# Fitting a nanobody to a bacterial SCP2 domain

How do you grip a surface made largely of flexible, greasy side chains? Our site, on a bacterial SCP2 domain-containing protein, sets methionine-rich helices beside a strand bearing lysines. A binder has to cover the hydrophobic part while accommodating the charges and backbone groups around it.

Here is the target: MTAVFPSDEWLKGLEEKLNSDRKYAEIAKDWEGDLVFVIEPEGNLKEQLTFYLDLWHGSCRKVEYKPSLKSYPNPTFILTASYDNITEILSGKMNPMTAMMTSKLKVKGSLGYMMRNVPTVLDFVRVAQEATEEIL

Here is the starting nanobody: EVQLVESGGGLVQPGGSLRLSCAASGFTISSYINSWVRQAPGKGLEWIGRIDEGGSTYYNPSLKSLVTISRDNSKNTLYLQMNSLRAEDTATYYCATFMEEPDGWFKAYWGQGTTVTVSS

Backbone model:
Amino acid sequence: MTAVFPSDEWLKGLEEKLNSDRKYAEIAKDWEGDLVFVIEPEGNLKEQLTFYLDLWHGSCRKVEYKPSLKSYPNPTFILTASYDNITEILSGKMNPMTAMMTSKLKVKGSLGYMMRNVPTVLDFVRVAQEATEEIL
Amino acid sequence: EVQLVESGGGLVQPGGSLRLSCAASGFTISSYINSWVRQAPGKGLEWIGRIDEGGSTYYNPSLKSLVTISRDNSKNTLYLQMNSLRAEDTATYYCATFMEEPDGWFKAYWGQGTTVTVSS
Repeated sequence: MTAVFPSDEWLKGLEEKLNSDRKYAEIAKDWEGDLVFVIEPEGNLKEQLTFYLDLWHGSCRKVEYKPSLKSYPNPTFILTASYDNITEILSGKMNPMTAMMTSKLKVKGSLGYMMRNVPTVLDFVRVAQEATEEIL
Repeated sequence: EVQLVESGGGLVQPGGSLRLSCAASGFTISSYINSWVRQAPGKGLEWIGRIDEGGSTYYNPSLKSLVTISRDNSKNTLYLQMNSLRAEDTATYYCATFMEEPDGWFKAYWGQGTTVTVSS
């Protein structure tokens, strides 16, 4: 399923694609860690946007669009970027590793774990790109 | 204080090879994950690859066949070997090391860069 980013429909479509993509399932089979994304307003995004994904052993166990972060007090990773930076990653204009190196995508949590699992990070982004039909 | 100094850049002919060095001081380079990044004139930064603490490497798939990252722990130095160079490999090349800041966020520490020009 593809949808317009950002939206609840987009996030649910991403969950579905992560759970049906055989390449992701194999590449991410050892991944253990949930994610909170915090997207800062910029360009077409006028208010801060957050969303949550529980990624586990090649599957996505839960997503939540605009969650109460009290429900997720200790996420494995917090990922912060401006809207324009996120859209560049989703459109393929910016490599996610480059974004982390330049602090355009900021990470709180074990960056070493992410950097040792670059194939998983890149493949997650590939699936997110494939889930995205249009960017507002 | 953490310092990274790149060297080995210069003018090289198309088809040539070049090895860049990144000398680290103020920390032990093998205790951290290290990366190479480049920036061609007028373009954005492009991540090349990383080497982890145990010496395992992973490369940007678009550059995989062109580069090799290595490390000499006795010299506290990171290397980037580049082969079959073309004009589009003209760029400033940077090494970087990721470290955790006191607030729990990660930051890359960069060298000053060394410039490679591939031209006849």

Every structure and binding effect I describe is computed, not measured. Numbering runs sequentially along each chain, without an antibody scheme. All substitutions are in the nanobody, and each mutant is built from the best design so far and compared with it.

## Tyrosine 58 to asparagine

I'd call Asn58 neutral for predicted binding. In CDR2, tyrosine lies against the target's Val118, Pro119 and Leu122. Asparagine loses Leu122 but keeps the others, suggesting that the ring adds little here. We stay with the starting design.

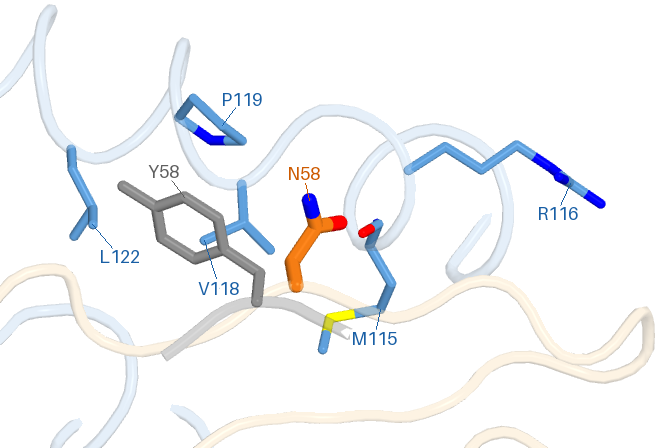
Tyrosine 58 to asparagine, with the old side chain gray, the new one orange, and target residues including Val118, Pro119 and Leu122 blue. Here and below, any dashes link polar atoms that lie close in one sampled model; the text goes by what most predictions agree on, which may be fewer bonds.

## Isoleucine 33 to valine, tryptophan 105 to tyrosine

Relative to the starting design, this mutant is predicted to bind better. In CDR1, Val33 keeps the target's Met115 and gives up Gly112. In CDR3, Tyr105 loses the target's Ile78 but still lies along its strand from Lys106 to Lys108.

Meanwhile, the binder's Phe98 reaches target Met100, and its Phe106 reaches target Met114. Smaller side chains may let the loops settle differently, though I can't credit either substitution alone. Both carry forward.

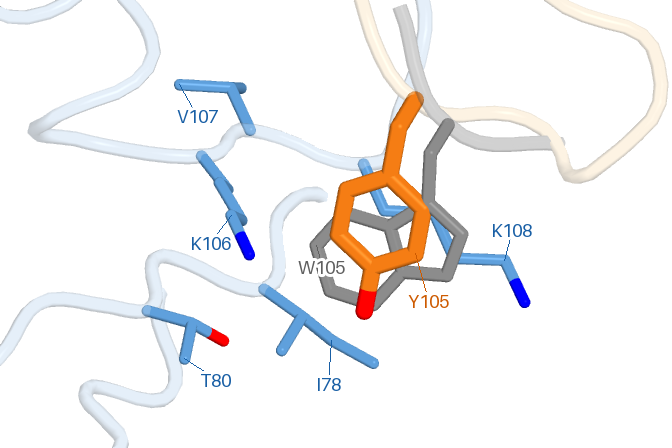
Tryptophan 105 to tyrosine, beside target Ile78, Thr80 and Lys106 to Lys108.

## Glycine 104 to isoleucine, tyrosine 105 to arginine

The computed verdict on this pair is greatly reduced binding. Previously, Gly104 skims the target's Val107 to Gly109 while Tyr105 rests on the strand; now no reliable complex emerges. A branched residue may restrict the loop, and arginine brings positive charge toward the target's lysines. Neither is kept.

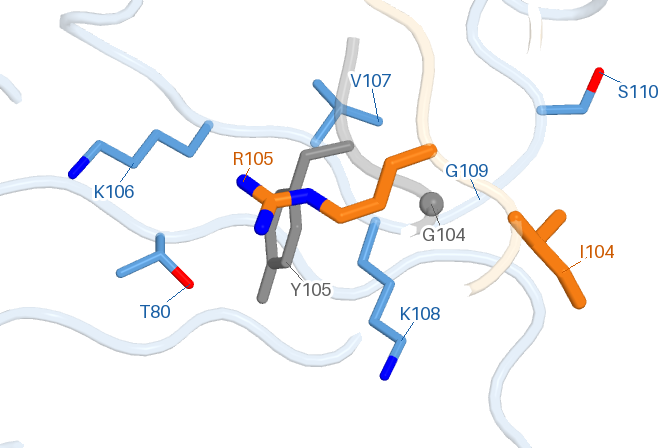
Glycine 104 to isoleucine and tyrosine 105 to arginine, with target Thr80 and Lys106 to Ser110.

## Glutamate 100 to lysine, tyrosine 105 to glutamate

I'd call this mutant a heavy loser for predicted binding. Glu100 only grazes the target's Gly109 and Leu111, whereas Tyr105 covers the strand, and the mutant has no dependable placement. You might expect glutamate to suit the target's lysines, but perhaps their hydrocarbon stems need a ring against them. The charge reversal at 100 could also contribute.

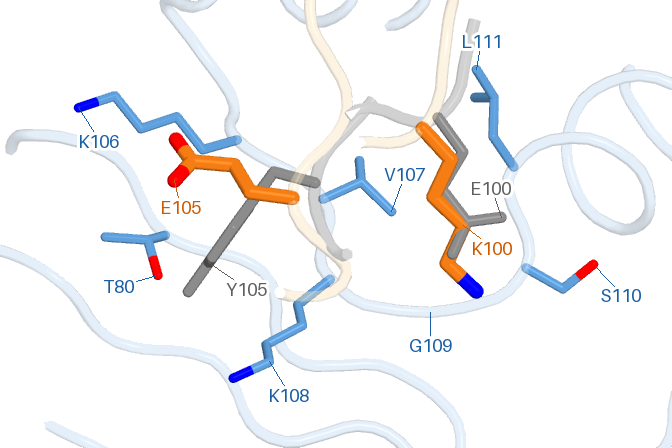
Glutamate 100 to lysine and tyrosine 105 to glutamate, with target Thr80 and Lys106 to Leu111.

## Tyrosine 58 to threonine, glycine 104 to asparagine

Relative to the best design so far, this mutant is predicted to bind worse. Thr58 retains the target's Val118 and Pro119. Asn104 gains a backbone hydrogen bond with target Gly109, but the binder's Phe106 loses its own with target Val107. That looks like a poor exchange, although the substitutions aren't separated here.

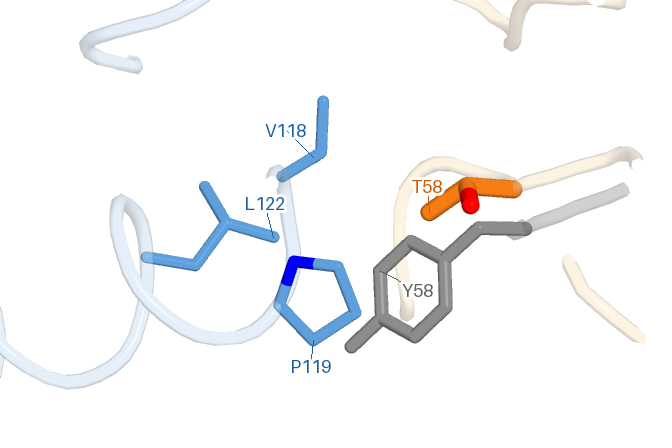
Tyrosine 58 to threonine, near target Val118, Pro119 and Leu122.

## Arginine 50 to tyrosine, alanine 108 to tyrosine

The verdict on these tyrosines is reduced binding in the model. In CDR2, Arg50 hydrogen-bonds to the backbone of target Met115 and Arg116. Tyrosine keeps only the Met115 bond, while leaning on Met115 and Val118. In CDR3, Tyr108 touches target Met101 as alanine does, but the binder's Ser35 loses that methionine. Crowding there, or the lost bond, could be the cost.

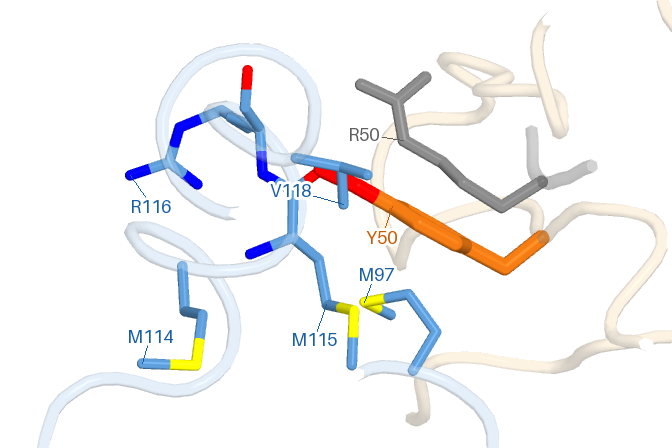
Arginine 50 to tyrosine, among target Met97, Met115, Arg116 and Val118.

## Methionine 99 to lysine, aspartate 103 to glycine

I'd call this CDR3 pair a loser for predicted binding. Before and after, position 99 just brushes target Leu111, and position 103 brushes target Lys108. The contacts don't explain the result. Conceivably, a more positive loop is less welcome beside the target's lysines.

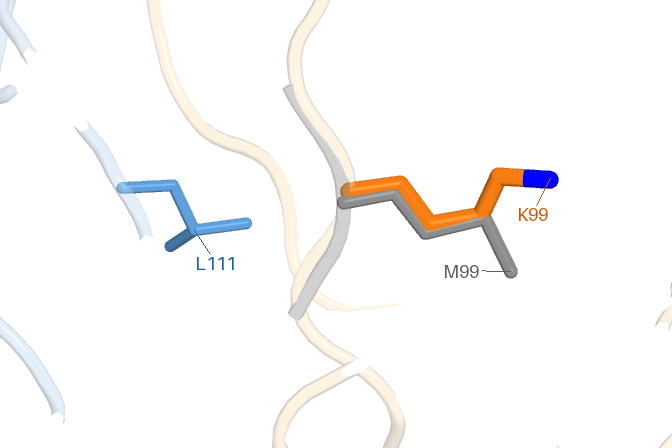
Methionine 99 to lysine, beside target Leu111.

## Proline 102 to serine, tyrosine 105 to isoleucine

Against the best design so far, this mutant is expected to bind worse. Neither residue at 102 holds the target steadily. Isoleucine at 105 gives up tyrosine's hold on the strand, and the binder's framework Trp110 loses its hydrogen bond to the backbone of target Met101. A branched side chain may be a poor replacement for a flat ring, and removing proline may loosen the loop.

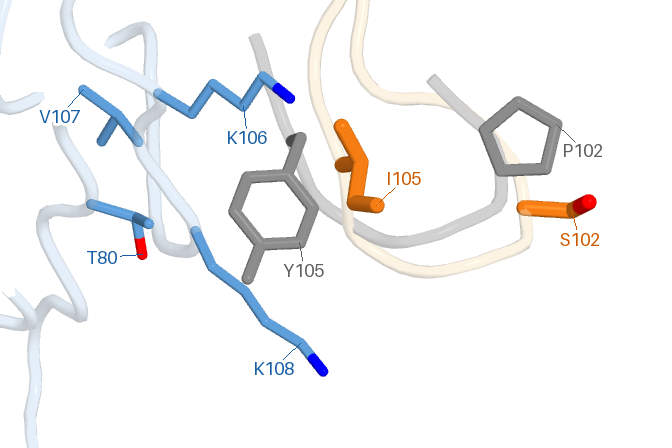
Proline 102 to serine and tyrosine 105 to isoleucine, with target Thr80 and Lys106 to Lys108.

## Glycine 104 to phenylalanine, alanine 108 to tyrosine

The predicted verdict on these added rings is sharply reduced binding. Glycine sits lightly by the target's strand and alanine meets target Met101, but the mutant finds no convincing bound arrangement. I suspect that one or both positions lack room for such bulk.

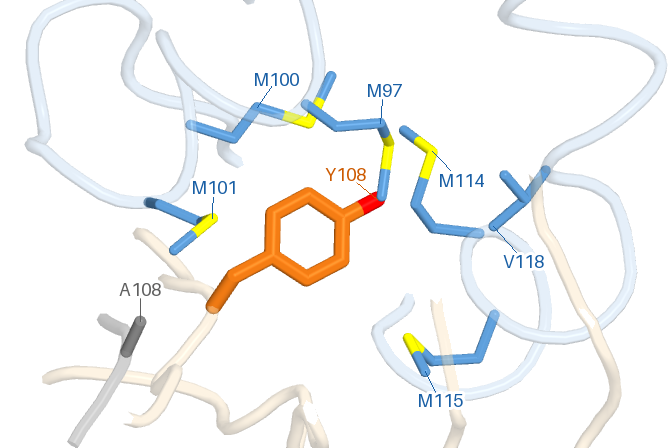
Alanine 108 to tyrosine, among target Met97, Met100, Met101 and Met115.

## Methionine 99 to phenylalanine, phenylalanine 106 to leucine

I'd count this mutant a loser for modelled binding. Position 99 remains marginal to target Leu111. Leu106 preserves the backbone bond with target Val107 and still touches Leu111, but loses Gly109, Ser110 and Met114. Leucine is hydrophobic too, so the ring's breadth may be what matters.

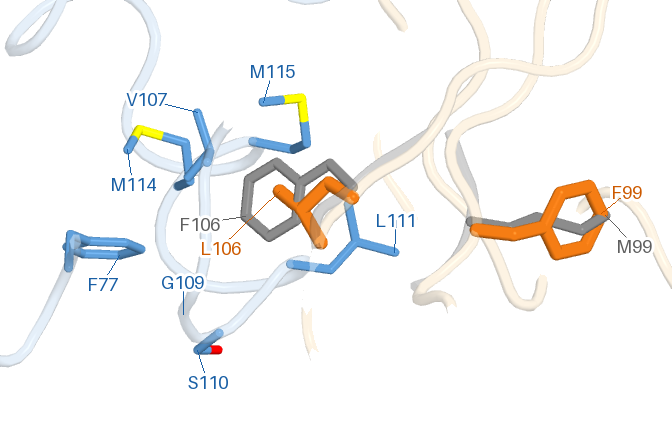
Methionine 99 to phenylalanine and phenylalanine 106 to leucine, with target Val107, Gly109, Ser110, Leu111 and Met114.

## Glycine 104 to asparagine, alanine 108 to leucine

The computed verdict on this pair is much weaker binding. The small residues beside the target's strand and Met101 both grow, and there is no trustworthy complex to inspect. Even without rings, enlarging them together seems poorly tolerated.

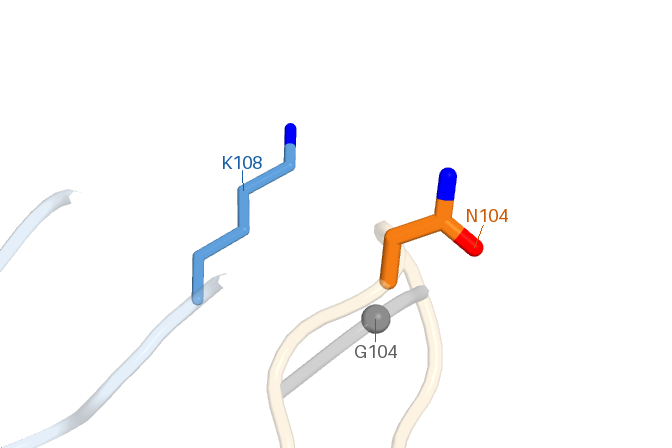
Glycine 104 to asparagine, beside target Lys108.

## Tyrosine 58 to asparagine, tyrosine 105 to leucine

Relative to the best design so far, this mutant is predicted to bind far worse. The tyrosines rest on the target's helix and strand respectively, and without them the nanobody can't be placed with confidence. Since Asn58 alone is neutral in the starting design, my suspicion falls on Leu105.

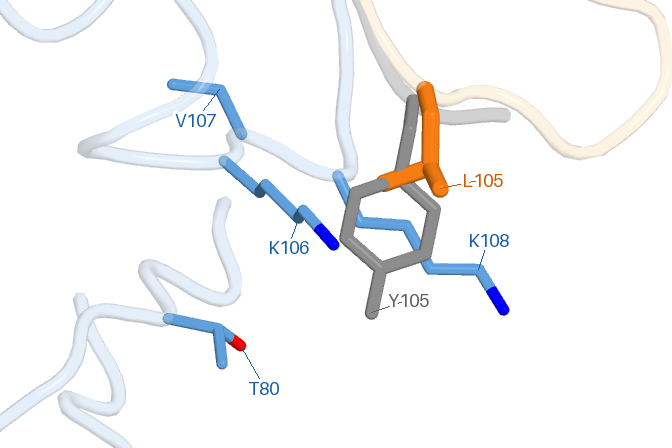
Tyrosine 105 to leucine, near target Thr80 and Lys106 to Lys108.

## Methionine 99 to lysine, glycine 104 to asparagine

I'd call this combination a loser for predicted binding. Both positions make only glancing contact, before and after. Yet the binder's Phe106 loses its backbone bond with target Val107 and its contact with Met114, while its Trp110 loses the bond to target Met101. The Val107 bond is missing in both interpretable Asn104 mutants, suggesting that glycine helps align this loop.

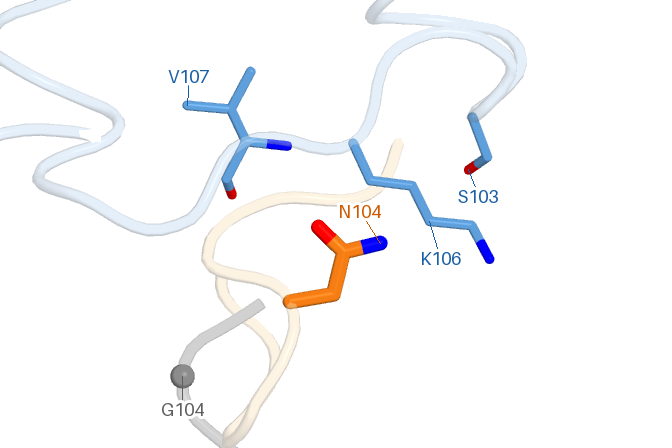
Glycine 104 to asparagine, with the old binder laid onto the new pose, near target Ser103, Lys106 and Val107.

## Arginine 50 to glycine, glycine 54 to serine

Compared with the best design so far, this CDR2 mutant is expected to bind better. Arginine's bonds to the backbone of target Met115 and Arg116 disappear, and position 54 has no lasting contact either way.

The gains lie elsewhere. The binder's Val33 reaches target Leu111, its Tyr58 trades target Pro119 for Met115, and its Tyr105 hydrogen-bonds to target Thr80. Removing a long side chain may let the surfaces reseat, but serine's part is unresolved. Both substitutions carry forward.

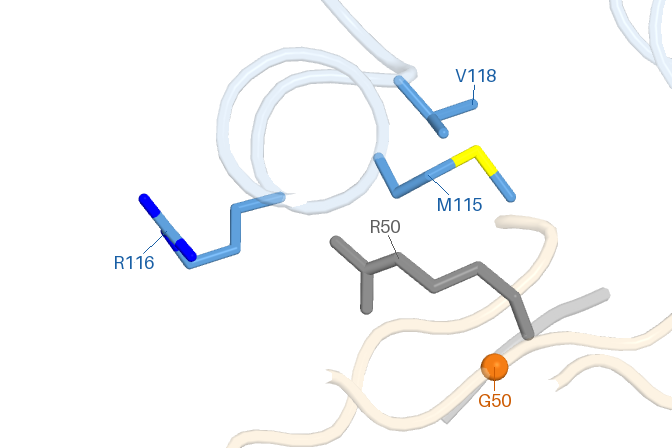
Arginine 50 to glycine, facing target Met115, Arg116 and Val118.

## Tyrosine 58 to valine, tyrosine 105 to aspartate

The verdict on this pair is reduced predicted binding. Val58 keeps target Met115 and adds Val118. Asp105 still meets the target's Lys106 and Lys108, but loses Ile78, Val107 and Thr80, hydrogen bond included. The binder's Phe106 also loses its backbone bond. Complementary charge apparently can't replace the ring, and we keep neither substitution.

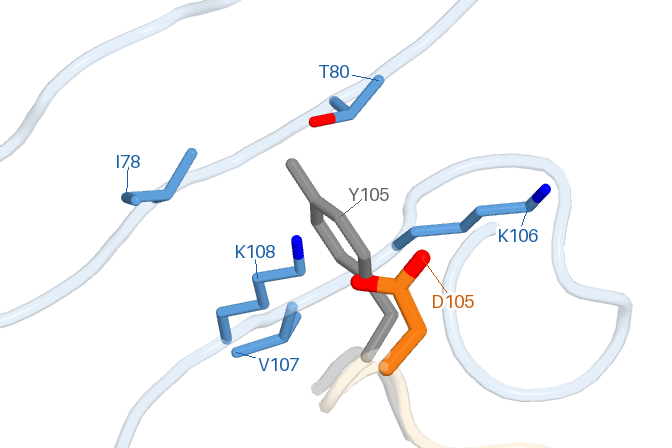
Tyrosine 105 to aspartate, beside target Ile78, Thr80 and Lys106 to Lys108.

## Tyrosine 58 to threonine

I'd call Thr58 a winner for predicted binding. Where tyrosine leans on target Met115, threonine hydrogen-bonds to that residue's backbone and touches Val118. Its compact hydroxyl and methyl groups seem suited to this mixed surface.

This substitution comes alone, so it earns the credit and is kept. The earlier Thr58 mutant also carries Asn104 and Arg50; the former may disturb CDR3, and the latter may already claim the target's Met115 backbone.

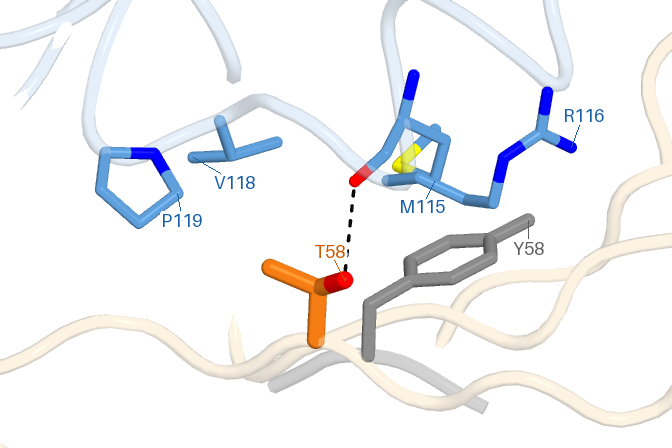
Tyrosine 58 to threonine, with target Met115, Arg116, Val118 and Pro119.

## The resulting design

The best design overall combines isoleucine 33 to valine, arginine 50 to glycine, glycine 54 to serine, tyrosine 58 to threonine and tryptophan 105 to tyrosine. It is predicted to bind far better than the start, with a confidently modelled interface.

Here is its sequence: EVQLVESGGGLVQPGGSLRLSCAASGFTISSYVNSWVRQAPGKGLEWIGGIDESGSTTYNPSLKSLVTISRDNSKNTLYLQMNSLRAEDTATYYCATFMEEPDGYFKAYWGQGTTVTVSS

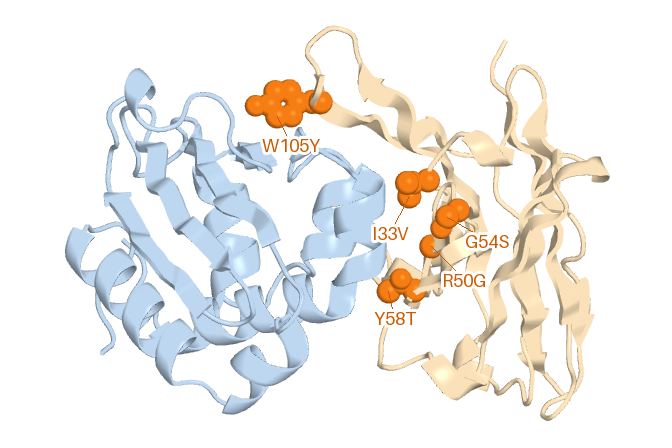
The whole final complex, with the target pale blue, the binder pale orange, and side chains that differ from the start as orange spheres.

So what does this target want? The predictions favor a hydrophobic cradle for its Met101, formed by the binder's Val37, Trp47, Phe98, Ala108 and Trp110, with Val33 covering target Leu111 and Met115. Most of that cradle is never varied, so its role is inferred from contacts.

Along the target's strand, they favor aromatic residues: binder Tyr105, hydrogen-bonding to target Thr80, and binder Phe106, pairing its backbone with target Val107. In CDR2, they favor a small hydroxyl-bearing residue at 58 alongside glycine at 50, with Asp52 forming a salt bridge to target Arg116.

They disfavor mutants that remove the binder's rings at 105 or 106, enlarge its Gly104 or Ala108, or make CDR3 more positive. Those warnings all come from paired substitutions, but together they argue for keeping this loop's rings in place and their small neighbors small.